Mutations in a nanobody designed against a bacterial cyclic nucleotide-binding domain protein

The target was a bacterial cyclic nucleotide-binding domain protein, with the sequence: MISPERLRVYRFFASLTDEQLKDIALISEEKSFPTGSVIFKENSKADNLMLLLEGGVELFYSNGGAGSAANSTVCSVVPGAIFGVSSLIKPYHYTSSARATKPVRVVDINGARLREMSENNQALGQVLMNNVAAAVLARLH

The starting nanobody, numbered sequentially along its chain, was: QLQLVESGGGLVQAGGSMRLSCAASRNVSNLEMGWHRQAPGKQRELVAKINRVGTDYADSVKGRFTISRDNTKNTVYLQMNSLKVEDTAVYYCAADLKKYNLIYWGQGTQVTVSS

All structures and changes in binding described here were predicted computationally, and none was measured.

For K98Y, predicted binding to the target was lower. Lys98, in the binder's CDR3 loop, had only grazed target Arg11, and with tyrosine in its place the binder could not be positioned with confidence. So slight a contact did not explain the loss, and the starting design was retained.

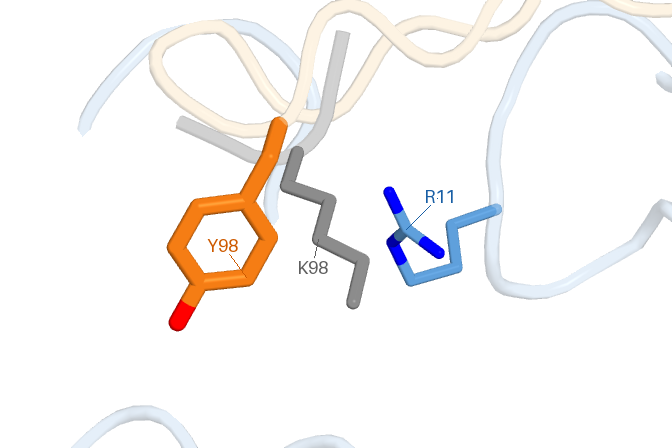
K98Y beside target Arg11, with the variant overlaid on the earlier pose, the old side chain in gray, the new one in orange and the target in blue. In every panel, a dashed line is a polar contact in that particular model; the text goes by what most predictions agree on, which may be fewer bonds.

What L102I did to this binder was raise its predicted affinity greatly. Leu102 in CDR3 had rested against target Tyr10, whereas isoleucine lay against both Val9 and Tyr10. Elsewhere, binder Gln38 gained a hydrogen bond to target Asp18. Leucine and isoleucine are equal in size, but isoleucine branches closer to the backbone, which may have suited the shape of this hydrophobic patch or steadied the loop. The variant became the best design so far.

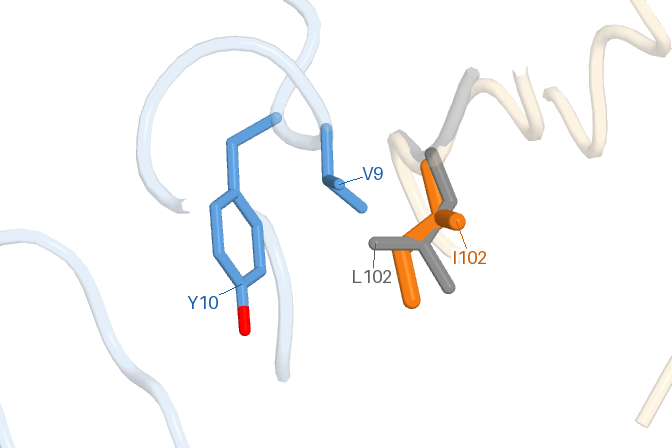
L102I with target Val9 and Tyr10.

Were N101Q adopted, the target was expected to be held more weakly. Asn101 in CDR3 had shared a backbone hydrogen bond with target Arg11, made a further hydrogen bond to that residue and lain against Gly80. Glutamine kept the backbone bond and touched both Gly80 and Ala81, but lost the further bond. Its extra methylene group probably carried the amide out of position, and asparagine was kept.

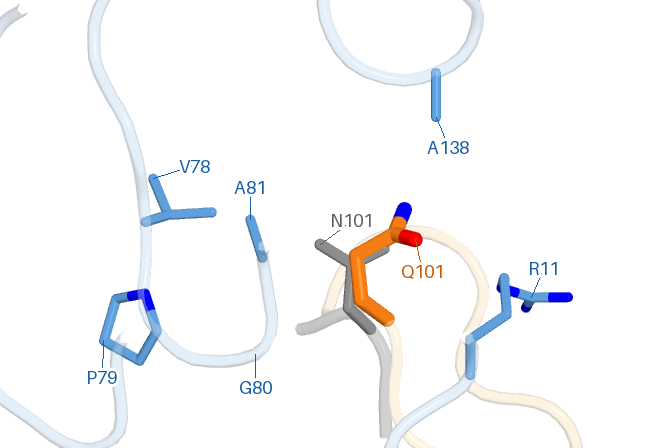
N101Q among target residues including Arg11, Gly80 and Ala81.

What the D96W/K98Y variant did to modelled binding, relative to the best design so far, was reduce it sharply. Asp96 in CDR3 had formed a salt bridge with target Arg11, which binder Lys98 also brushed, and the variant had no reliable binding pose. Loss of the charge pair was a plausible cause, although this variant alone could not separate the mutations. Neither was kept.

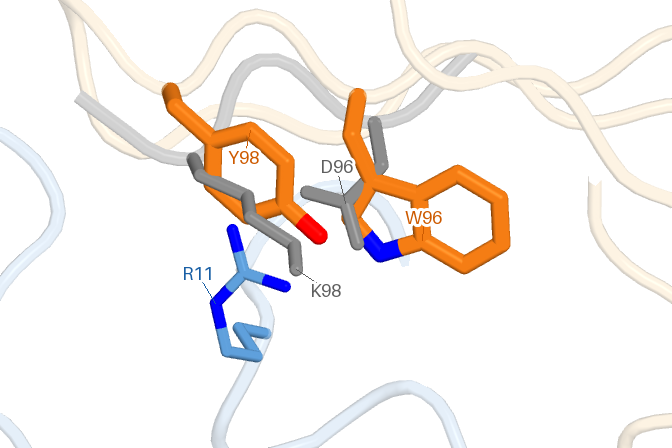
D96W/K98Y near target Arg11, overlaid on the earlier pose.

Predicted affinity for the target after D96E was reduced. Glutamate still formed the salt bridge with target Arg11, so the contacts gave no direct explanation. The longer side chain may have reached the arginine in a less favorable geometry, which would mean that length mattered here as well as charge. Asp96 stayed.

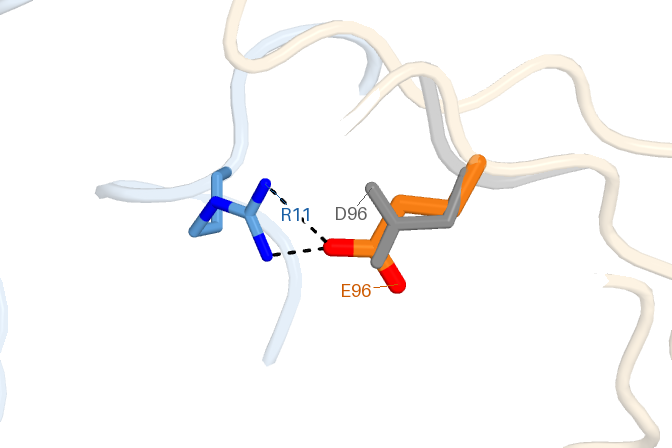
D96E with target Arg11.

For I102W, computed binding was lower. Binder Ile102 had sat against target Val9 and Tyr10, but the variant adopted a different pose, in which the tryptophan met target Leu59, Cys75, Val77 and Arg139. The indole ring was probably too large for the original site, and the alternative arrangement did not compensate. The mutation was not carried forward.

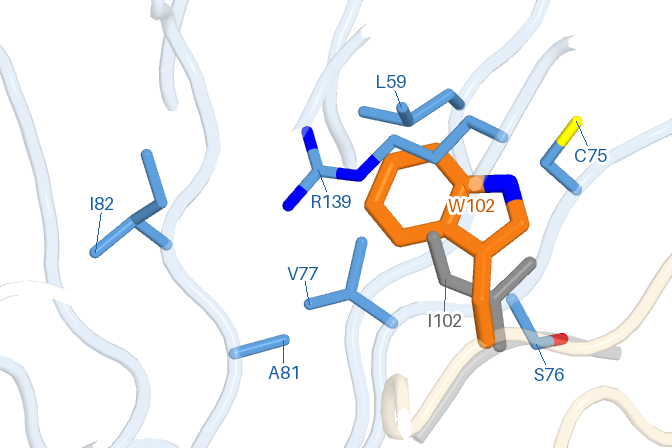
I102W with target residues including Leu59, Cys75, Val77 and Arg139, the earlier binder overlaid on the new pose.

The effect of K98E on this binder was to leave predicted affinity about unchanged. Glutamate, like lysine, made only marginal contact with target Arg11. An acid near an arginine might have been expected to help, but no salt bridge formed, which suggested that the position was too peripheral for its charge to count. Lys98 remained.

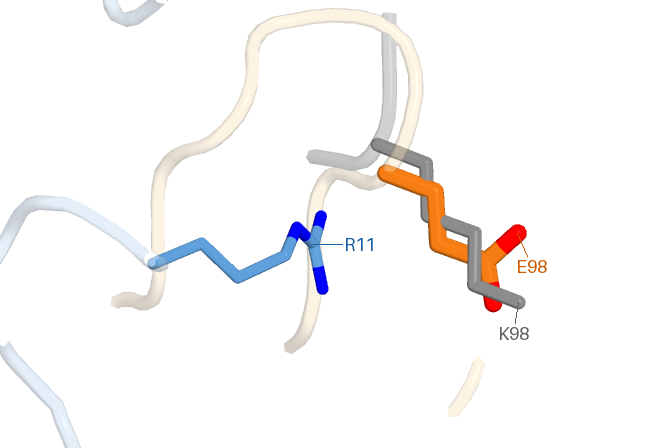
K98E with target Arg11.

Were S29G adopted, the target was predicted to be held about equally tightly. Neither serine nor glycine at this CDR1 position made a persistent contact with the target. Binder Gln43, in the framework, gained a contact with target Val127, but with no evident benefit, and Ser29 was retained.

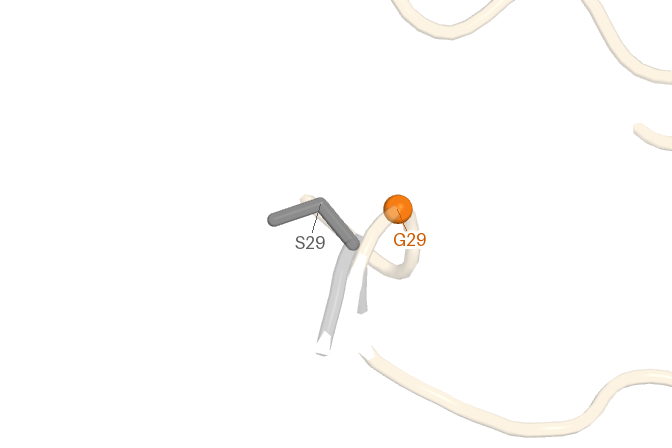
S29G, with no target residue near enough to be drawn.

Relative to the best design so far, the D56E/I102L variant reduced modelled binding. Position 56, in CDR2, had no lasting contact with the target as either acid. The restored Leu102 still touched target Val9 and Tyr10, while binder Gln43 lost its contact with target Ser15. Given the earlier gain from isoleucine, the reversion was the likelier cause, though D56E was not tested alone. Both mutations were dropped.

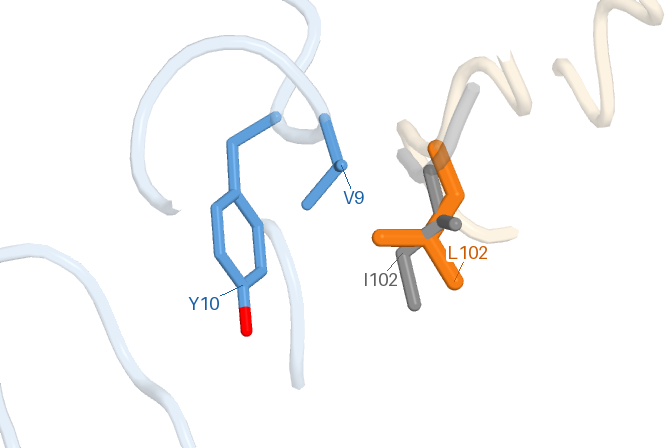
I102L with target Val9 and Tyr10.

Predicted affinity after D96W was greatly reduced. Tryptophan could not replace the salt bridge from binder Asp96 to target Arg11, and no dependable pose was found. This mutation was thus sufficient for a large loss without K98Y, presumably because it both removed the charge and added bulk. Aspartate was again kept.

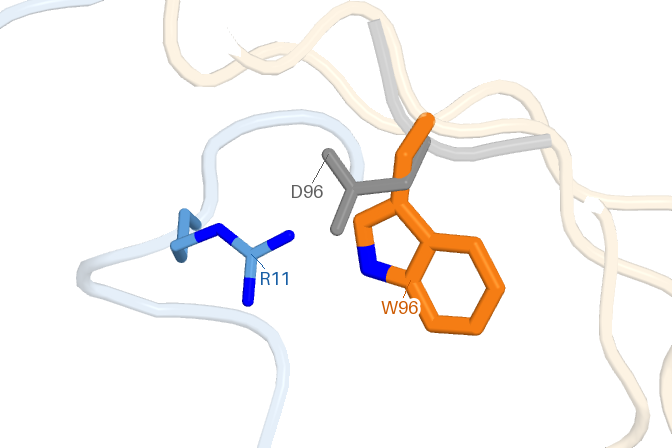
D96W with target Arg11.

For R52S/I102L, predicted binding was far lower. Arg52 in CDR2 had made no consistent contact with the target, Ile102 had lain against target Val9 and Tyr10, and the variant's placement was uncertain. The result agreed with a preference for isoleucine at 102, but an indirect contribution from R52S could not be excluded. The best design so far was unchanged.

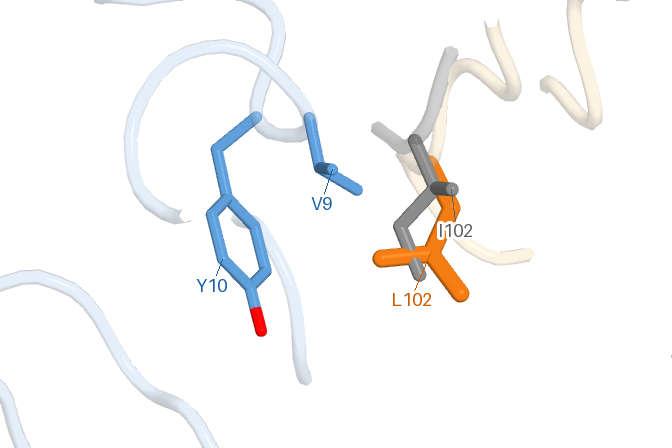
I102L near target Val9 and Tyr10, with the variant overlaid on the earlier pose.

What N101R did to this binder was lower its computed affinity steeply. Binder Asn101 had hydrogen-bonded to target Arg11 and fitted against Gly80, whereas the arginine variant could not be placed reliably. A long, positively charged side chain was probably ill suited to a close-fitting site beside another arginine. It was not adopted.

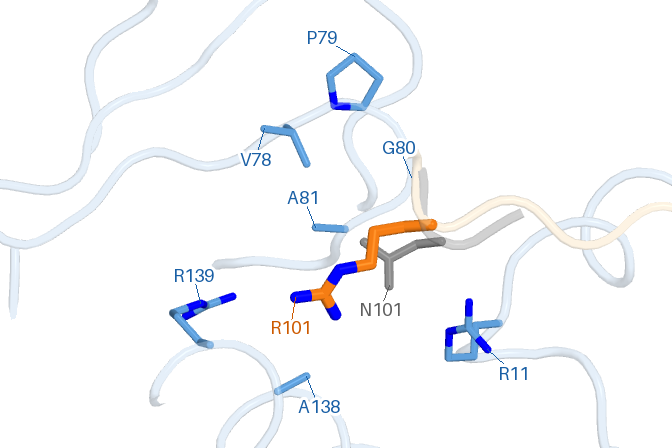
N101R overlaid on the earlier pose, among target residues including Arg11, Pro79, Gly80 and Arg139.

Were K99Y adopted, the target was expected to be held much more weakly. Lys99 in CDR3 had only skimmed target Val78, and the tyrosine variant gave no trustworthy pose. That light contact did not account for so large a loss, although the ring might have disturbed the conformation of the loop. Lysine was kept.

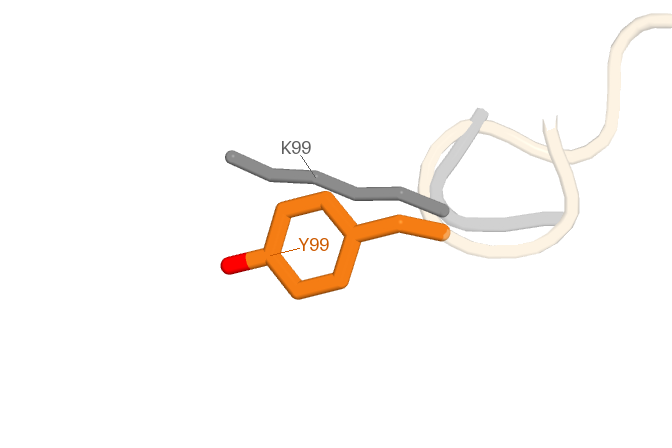
K99Y overlaid on the earlier pose, with no target residue near enough to be drawn.

What the Y100L/I103L variant did to predicted binding, relative to the best design so far, was improve it. In CDR3, Leu100 touched target Pro79 and Gly80 as lightly as the tyrosine had. Leu103 preserved the backbone hydrogen bond with target Val9 and added a contact with Arg11, whose side chain offers an aliphatic stretch as well as a charge. That packing may have helped, but neither mutation was tested alone. Both were carried forward with Ile102.

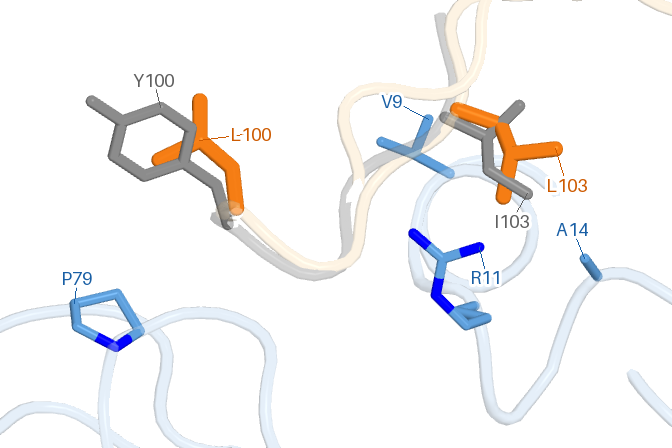
Y100L/I103L with target Val9, Arg11, Ala14 and Pro79.

Modelled affinity after I102L, made in this new background, was greatly reduced. Leucine reached target Val9 and Tyr10 just as isoleucine had, but the neighboring binder residue Leu103 lost its contact with target Arg11. This isolated reversion suggested that the branching at 102 influenced how the adjoining loop sat on the target, beyond which residues it touched itself. Isoleucine stayed.

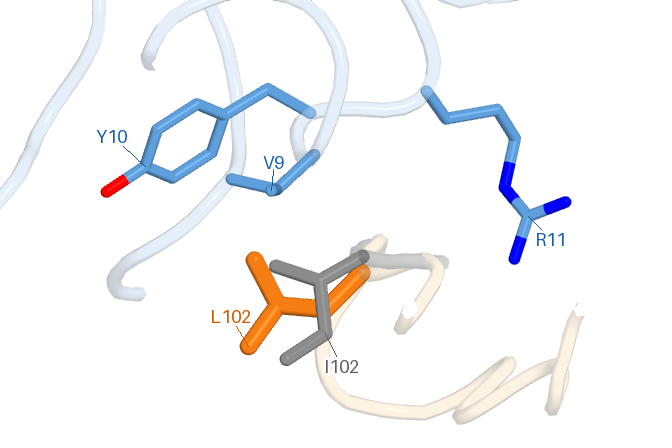
I102L with target Val9, Tyr10 and Arg11.

For L97D, predicted binding to the target was higher. This CDR3 position only grazed target Arg11 before and after, but the contacts around it shifted. Binder Asn101 exchanged its backbone hydrogen bond with target Arg11 for a different hydrogen bond to that residue and a bond to the backbone of target Pro79. Binder Leu103 came to rest against target Val9 as Ile102 left it, and binder Gln38 lost its bond to target Asp18. The added negative charge near Arg11 may have helped the loop settle differently, even without a salt bridge of its own. This variant became the best design so far.

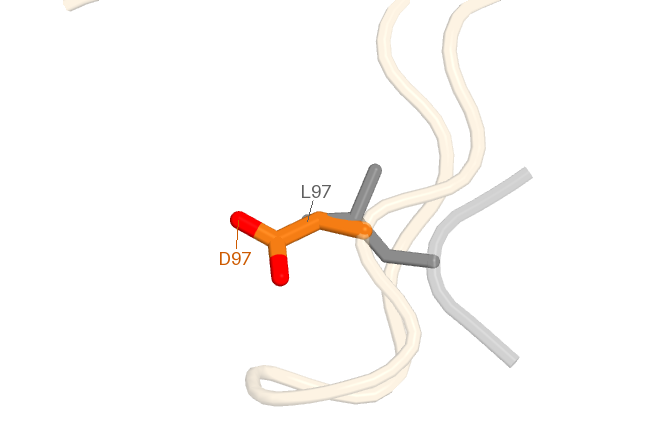
L97D, with no target residue near enough to be drawn.

The effect of N101I on this binder was a large fall in predicted affinity. Isoleucine lay against target Arg11, Val78, Gly80 and Ala81, but lacked asparagine's hydrogen bonds to Arg11 and Pro79. Binder Leu103 lost its packing against target Val9, while binder Gln38 regained its bond to target Asp18 and binder Gln43 met target Thr17. Broader nonpolar contact apparently could not replace well-placed polar bonds, and Asn101 was retained.

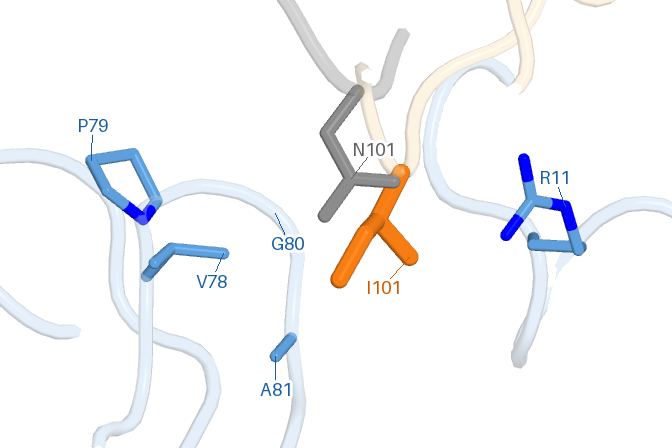
N101I with target Arg11 and Val78 to Ala81.

Were N101Y/I102V adopted, the target was predicted to be held far more weakly. Binder Tyr101 made a backbone hydrogen bond with target Arg11 and touched Val78, Gly80 and Ala81, but asparagine's bonds to Arg11 and Pro79 were gone. Binder Val102 kept the contact with target Tyr10, and Leu103 no longer pressed against target Val9. The loss was consistent with the other replacements of Asn101, although the share due to the smaller valine was unknown. Neither mutation was kept.

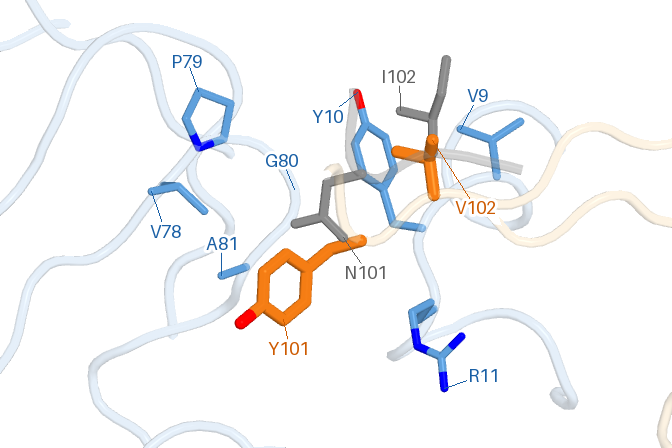
N101Y/I102V with target Val9 to Arg11 and Val78 to Ala81.

The best design overall carried L97D/Y100L/I103L together with L102I. It had a confidently modelled interface and was predicted to bind far better than the starting nanobody. Its sequence was: QLQLVESGGGLVQAGGSMRLSCAASRNVSNLEMGWHRQAPGKQRELVAKINRVGTDYADSVKGRFTISRDNTKNTVYLQMNSLKVEDTAVYYCAADDKKLNILYWGQGTQVTVSS

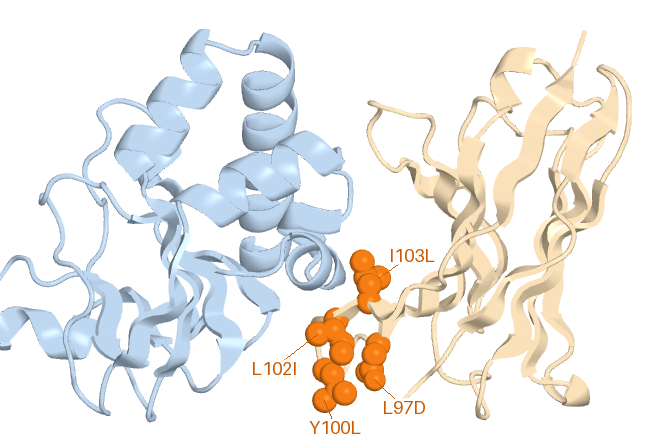
The whole final complex, with the target in pale blue, the binder in pale orange and the side chains that differ from the start as orange spheres.

Taken together, the predictions favored a binder whose CDR3 engaged target Val9 to Arg11 and the loop at Pro79 and Gly80. The framework supported this, with binder Gln43 against target Ser15 and Val127, Arg44 bonded backbone to backbone with target Ser15, and Trp105 against target Arg8 and Val9 and bonded to the Arg8 backbone. These framework positions were never varied, so the cost of the like charges on binder Arg44 and target Arg8 remained unknown.

Within CDR3, the predictions favored a short acid, aspartate, at 96 to pair with target Arg11; a short amide, asparagine, at 101 to hydrogen-bond with target Arg11 and Pro79; and the beta-branched isoleucine at 102 against target Tyr10. They also favored aspartate over leucine at 97, and leucines at 100 and 103 as a pair, the latter lying along target Val9. They disfavored lengthening the side chains at 96 or 101 even with the same chemistry, a hydrophobic or positively charged residue at 101, leucine at 102, and the large aromatic residues tried at 96, 98, 99 and 102.